# Editing a nanobody against a PemK family protein

The binder covers a patch of strands, loops and a short helix on a PemK family protein from Cyanophyceae. Leucine, valine and phenylalanine side chains share this surface with several acidic residues and a lysine.

Target sequence: MKLKKGNIVLAEFPFTDLSQKKLRPALVLWASSTIDEITICFISSQNVTSLSLDEFALNASDPEFYSTGLRVSSKVRVTRIVTLEQRLIVRRLGELGNF

Starting nanobody: EVQLVESGGGVVQPGGSLRLSCVASRITSGLIFMAWYRQTPGNQRDWLATIIGGFRPQYADSVKGRFTVSRDNAKNTVYLQMNSLRPEDTALYYCRDVLRNYWGQGTLVTVSS

In silico complex, binder last:
Amino acid sequence: MKLKKGNIVLAEFPFTDLSQKKLRPALVLWASSTIDEITICFISSQNVTSLSLDEFALNASDPEFYSTGLRVSSKVRVTRIVTLEQRLIVRRLGELGNF
Amino acid sequence: EVQLVESGGGVVQPGGSLRLSCVASRITSGLIFMAWYRQTPGNQRDWLATIIGGFRPQYADSVKGRFTVSRDNAKNTVYLQMNSLRPEDTALYYCRDVLRNYWGQGTLVTVSS
């Protein structure tokens, strides 16, 4: 699976209780072509009507929402950035920027 | 290296209009996630408007109905159309590439009678 900026993915949460695996939607900021690394920021479906300064809504009512692969209105938390091994990306859900 | 350059600021009377431009250089992947902010002296930057992919633009309540953000990917440019300008709209206006957290240097808008 080749990933690029603007893709929306499911990623394994690196700080989750080791007894359970938790998957979180995330926005791809950058994917390395030479090493097995990907930089993402997390997407949340909680408190989507109450945005903090660096949170941005992805509303299900928008015509372009279907291209994201998200199921419900969500927010992008651009300050929650992590770099992971690409193997922790379980699935590509969709993308932003479908023009 | 991404470089953002705002332009279109100036002096305008109350009730007037201005269109700001934000031109991005050296971007090959398009302007996916862009936002406009403004700042008055002694205050933090205030968010005004956001454009994300093909989503409908989002606006702060203070500018909703008066400001319109748009994008021209062929020109690597984001616009802020400002109508019905008021003295409280006087500020330094910035565009931001949100995914890269990169800011332009700003363009000054002065609304005075």

All structures and outcomes here come from computation, not measurement. Numbering is sequential along each chain and follows no antibody scheme. Each trial edits the incumbent, the best design so far, and residues are the binder's unless assigned to the target.

## 1. I52→L

I52→L vs. the incumbent: predicted weaker. In CDR2, I52 rests against target L58 and L96, and with leucine the binder has no reliable placement. The two side chains are equal in size, so the position of the branch may matter.

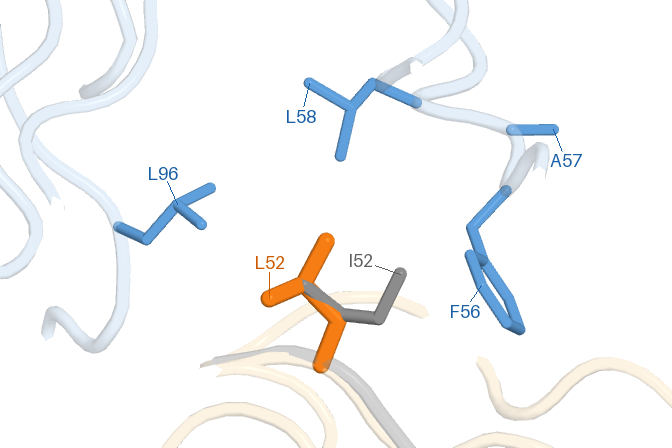
I52→L overlaid on the earlier pose, old side chain gray and new orange, with target F56, L58 and L96 in blue. Only one of the repeated predictions is pictured each time, with dashes for its possible hydrogen bonds; the text counts only contacts that most of the models share.

## 2. G53→S

Against the target, the G53→S variant is predicted to perform worse than the incumbent. G53 in CDR2 only grazes target G97 and F99, yet serine leaves the docking uncertain. The loop may need glycine's small size or backbone freedom.

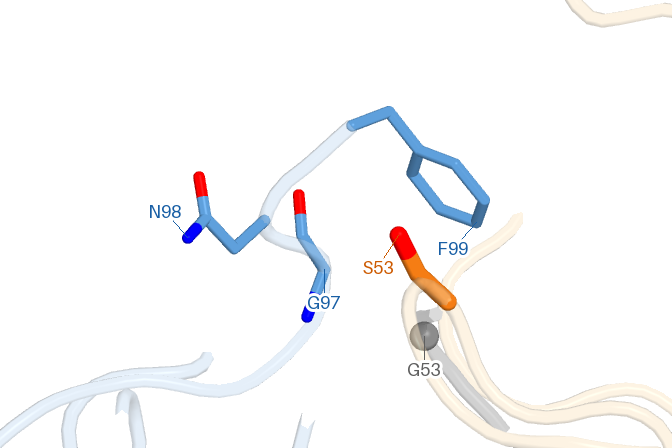
G53→S overlaid on the earlier pose, with target G97, N98 and F99.

## 3. F33→P

With F33→P in place, the binder is expected to bind less well. F33 in CDR1 lies against target F56, V76 and V78, while the proline variant finds no dependable pose. Proline removes a backbone NH and restricts the chain, which may distort this segment.

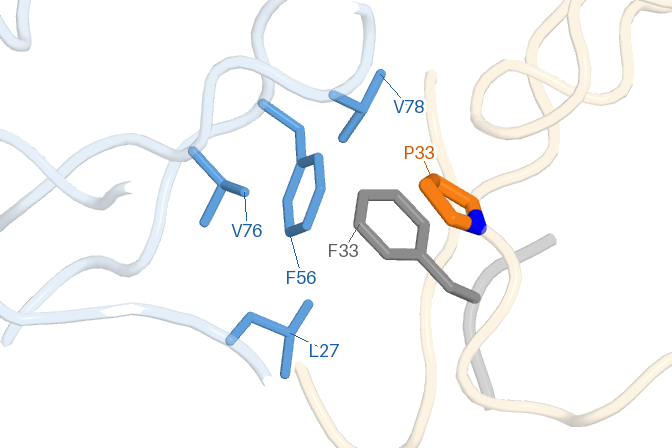
F33→P with target L27, F56, V76 and V78.

## 4. I52→R

I52→R vs. the incumbent: weaker, as modelled. The isoleucine's contacts with target L58 and L96 again give way to an uncertain complex. A long, charged side chain probably fits poorly between two leucines.

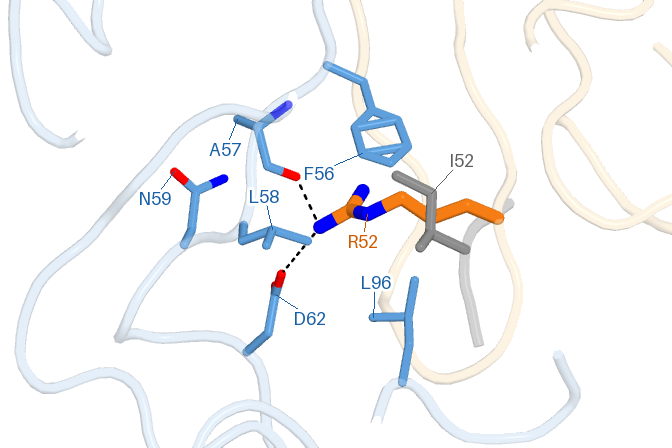
I52→R with target F56, L58, D62 and L96.

## 5. R56→N

The R56→N variant is predicted to perform on par with the incumbent and is not kept. This CDR2 position loses its salt bridge to target D62 but retains a backbone hydrogen bond to it. The charge pair apparently adds little.

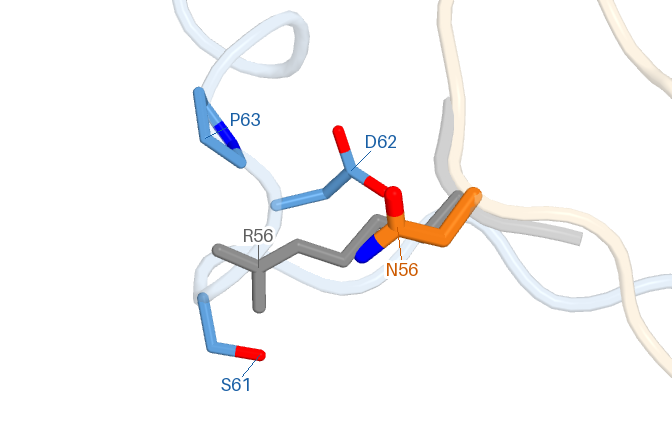
R56→N with target S61, D62 and P63.

## 6. T50→W

With T50→W in place, computed binding is worse. T50 in CDR2 sits against target F56, and tryptophan leaves no convincing docked arrangement. Its double ring is probably too bulky for the space.

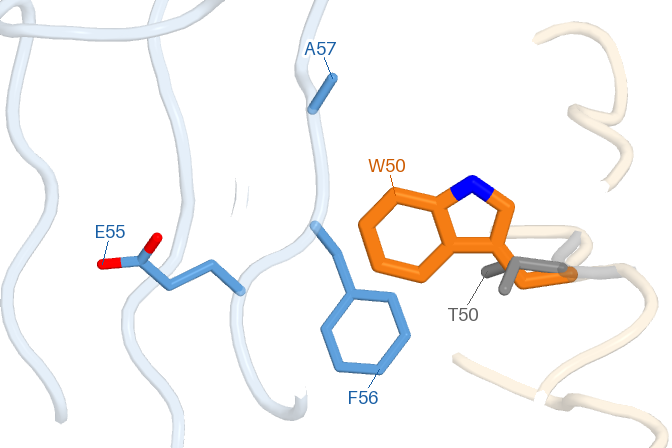
T50→W overlaid on the earlier pose, with target E55, F56 and A57.

## 7. R96→W

R96→W vs. the incumbent: predicted equivalent, so the starting design stays. This CDR3 residue trades a salt bridge with target D54 for packing against target V78. Elsewhere W47 meets target F56 and Q58 packs against target A57, while L99 leaves target L29 and R100 moves away from target K5. The gains and losses may cancel.

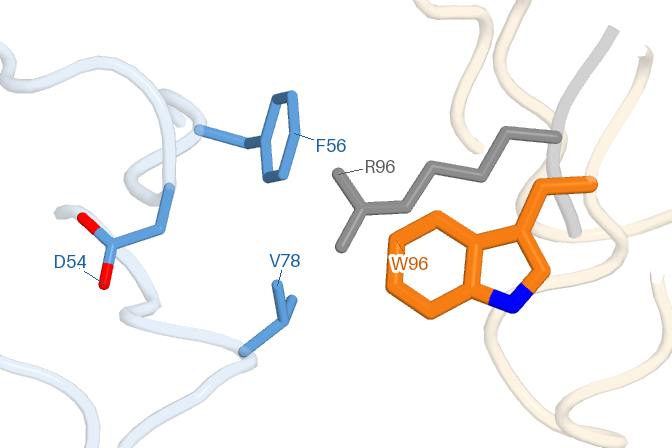
R96→W with target D54, F56 and V78.

## 8. F33→V

Against the target, the F33→V variant is predicted to perform far better, and it becomes the incumbent. Valine keeps the contact with target F56 but gives up target V76 and V78, and T50 no longer touches target F56.

The gains come next door in CDR1. L31 now packs against target F99 and forms a backbone-to-backbone hydrogen bond with it, and I32 reaches target K5. A compact hydrophobic residue plausibly lets the loop settle in a way the aromatic ring prevents.

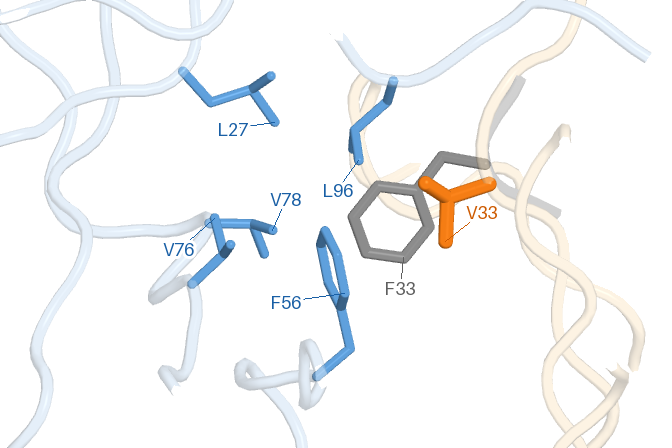
F33→V with target F56, V76, V78 and L96.

## 9. I51→G

With I51→G in place, the binder is expected to bind worse. I51 in CDR2 presses against target F99, which glycine hardly reaches. V69 and R71 gain contacts with that residue, but L31 loses its packing there, N73 loses its hydrogen bond there, and I32 parts from target N98. Removing the side chain probably loosens the seat for the target's ring.

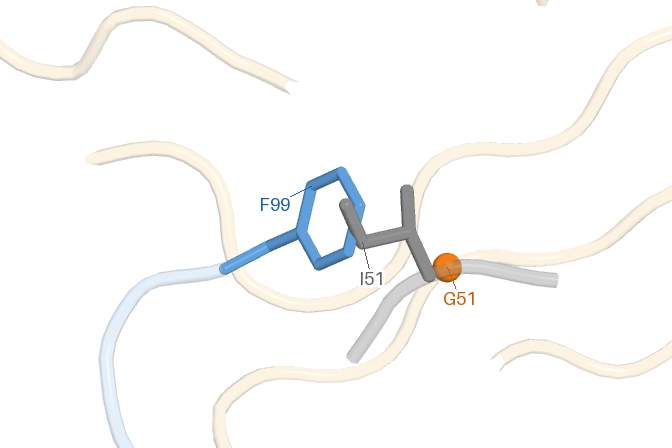
I51→G with target F99.

## 10. I51→F

I51→F vs. the incumbent: predicted far weaker. Phenylalanine makes no lasting contact with the target. The backbone bond between L31 and target F99 disappears, as do the I32 contacts with target K5 and N98. The new ring may take up room that target F99 needs.

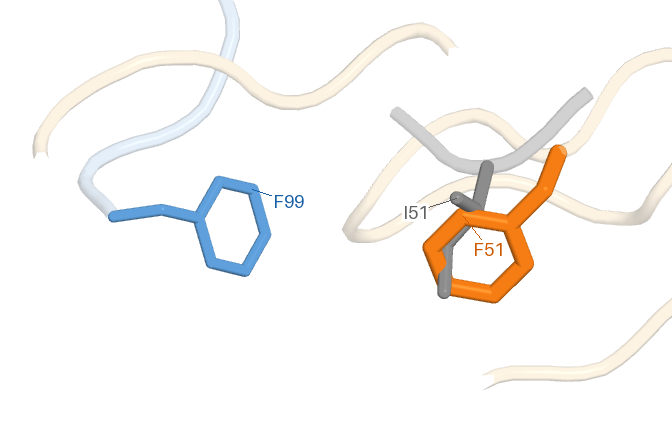
I51→F with target F99.

## 11. I51→K/V98→L

The I51→K/V98→L variant is predicted to outperform the incumbent, and both edits carry forward. K51 still packs against target F99, presumably through its hydrocarbon stem. In CDR3, L98 keeps valine's contact with target V78 but drops target F56, and framework Y37 gains a hydrogen bond to the backbone of target L53. This trial alone cannot divide the credit.

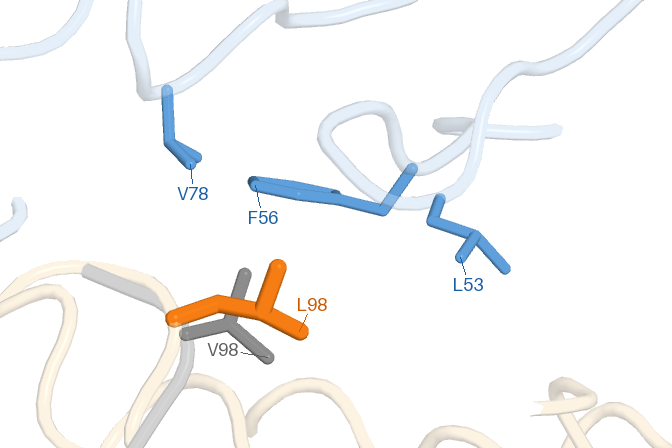
V98→L with target L53, F56 and V78.

## 12. R100→K

With R100→K in place, modelled binding is far worse. R100 in CDR3 sits near target K5, a like charge, whereas lysine has no stable target contact. Target F99 loses its backbone bond to L31 and its packing with M34 and K51. The local contacts do not explain why so conservative a swap has these effects.

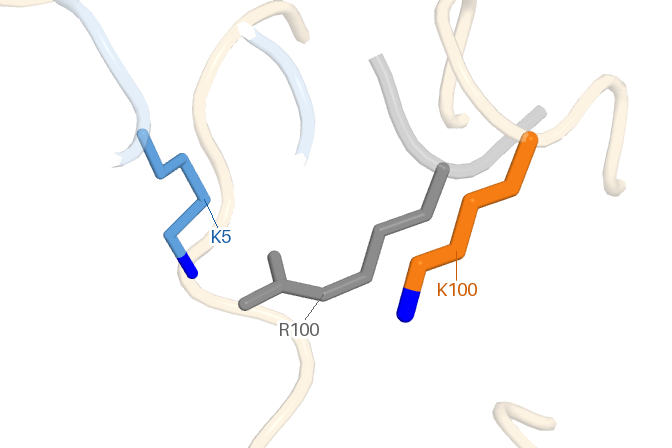
R100→K with target K5.

## 13. R100→S

R100→S vs. the incumbent: predicted stronger, and the edit is kept. Serine makes no lasting target contact either, but S29 now hydrogen-bonds to target K5 and R96 packs against target D54. Unlike lysine, serine removes the positive charge, which may make target K5 easier to accommodate.

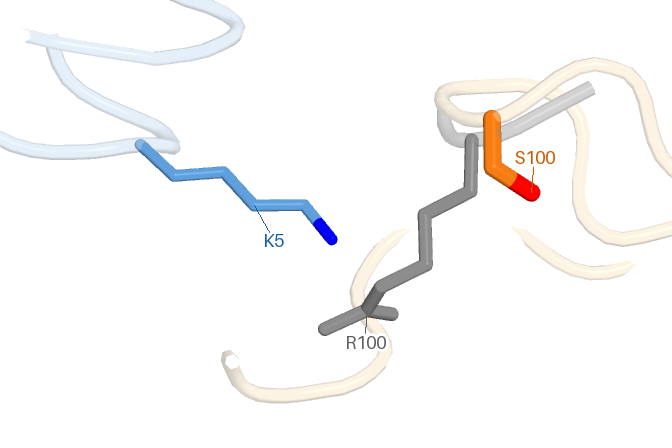
R100→S with target K5.

## 14. V33→S

Against the target, the V33→S variant is predicted to perform far worse than the incumbent. Serine loses valine's hold on target F56. Contacts also lapse between S29 and target K5, I52 and target L58, and R96 and target D54. Being small seems insufficient here without a hydrophobic surface to offer.

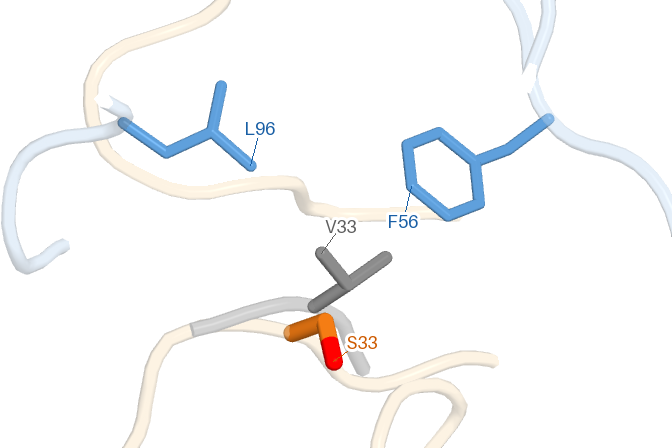
V33→S with target F56 and L96.

## 15. K51→I

With K51→I in place, the binder is expected to bind about the same, and K51 stays. Both side chains pack against target F99, although the reversion loses hydrogen bonds from S29 to target K5 and from R71 to the backbone of target F99. The tie suggests that V98→L supplies the gain in trial 11, with the caveat that S100 is now present.

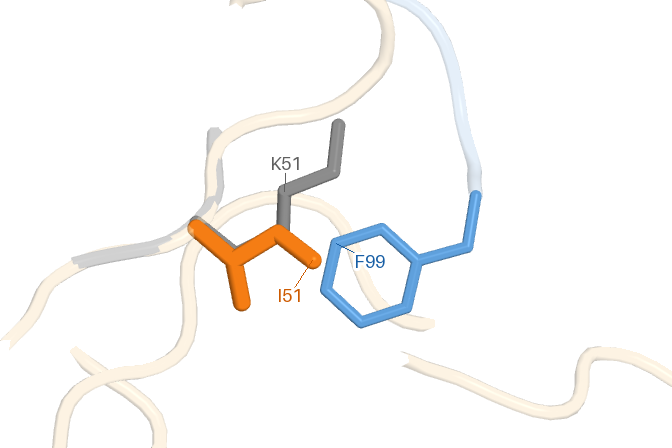
K51→I with target F99.

## 16. K51→I/Q58→F

K51→I/Q58→F vs. the incumbent: computed to be weaker. I51 still meets target F99, while position 58 in CDR2 exchanges a hydrogen bond to the backbone of target A57 for packing against that residue. R71 loses its bond to target F99, and R96 its packing with target D54. Since K51→I alone is neutral, Q58→F is the likely cause, perhaps because it leaves a backbone group unpaired.

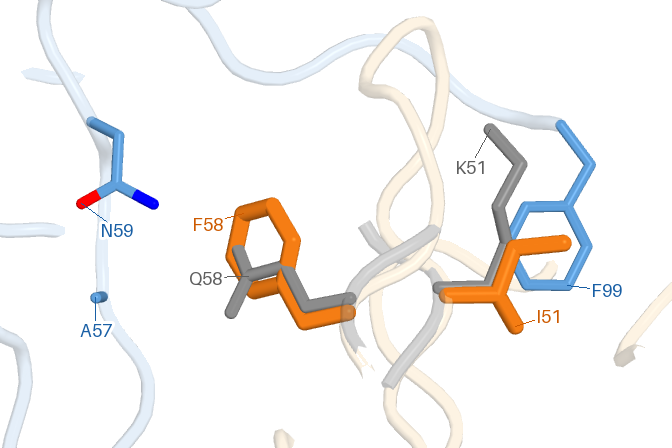
K51→I/Q58→F with target A57, N59 and F99.

## 17. L99→Y

The L99→Y variant is predicted to perform worse than the incumbent. L99 in CDR3 touches target K5, L27, L29 and F56. Tyrosine keeps the first three, adds target G6, and hydrogen-bonds to the backbone of target G6 and V28. S29 also gains a backbone bond to target N98, and L98 meets target D54.

Against this, position 99 loses target F56, N73 its bond to target F99, and R96 its packing with target D54. The added contacts may not repay these losses and the cost of burying a hydroxyl.

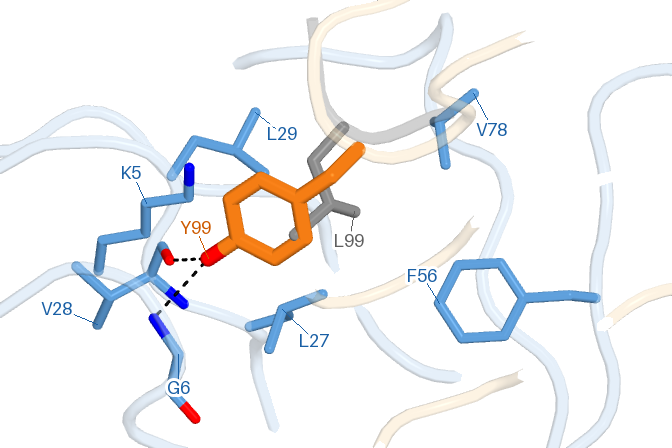
L99→Y with target K5, G6, L27, V28, L29 and F56.

## 18. G54→D

With G54→D in place, predicted binding is about the same, and the edit is not kept. G54 in CDR2 lightly brushes target E64, G97 and N98. Aspartate lies against target E64 despite their like charges. The bonds from S29 to target K5 and R71 to target F99 are lost, along with R96 packing against target D54. The contacts do not explain why this costs so little.

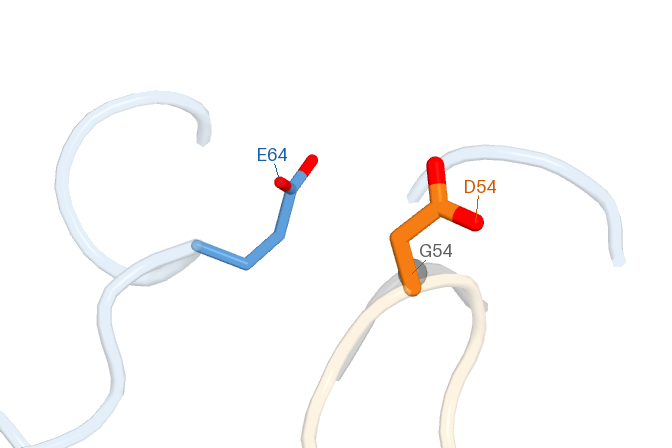
G54→D with target E64.

## What this target wants from a binder

The best design carries F33→V/I51→K/V98→L/R100→S. Its interface is modelled with confidence, and it is predicted to bind far better than the start.

Final sequence: EVQLVESGGGVVQPGGSLRLSCVASRITSGLIVMAWYRQTPGNQRDWLATKIGGFRPQYADSVKGRFTVSRDNAKNTVYLQMNSLRPEDTALYYCRDLLSNYWGQGTLVTVSS

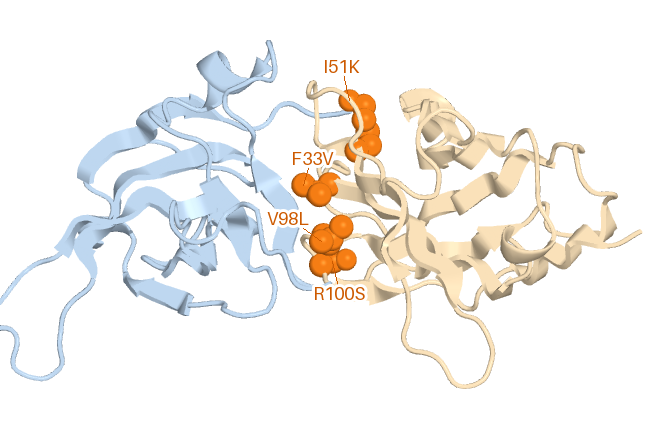
The final complex, with the target pale blue, the binder pale orange and side chains that differ from the start as orange spheres.

The predictions favor closely fitted aliphatic side chains on the target's hydrophobic surface: V33 on target F56, I52 on target F56, L58 and L96, L98 on target V78, and L99 across target L27, L29 and F56. The unedited F55 covers target L58 and the nearby helix. Target F99 sits among L31, M34, K51, R71 and N73, with isoleucine or lysine serving about equally at position 51.

Around this core, they favor Q58 for its bond to the target backbone, glycine at 53, and a small neutral residue at 100, near target K5. The salt bridges at 56 and 96 each appear replaceable.

The modelled outcomes argue against aromatic rings at 33, 50, 51, 58 and 99, proline or serine at 33, glycine at 51, leucine or arginine at 52, and positive charge at 100.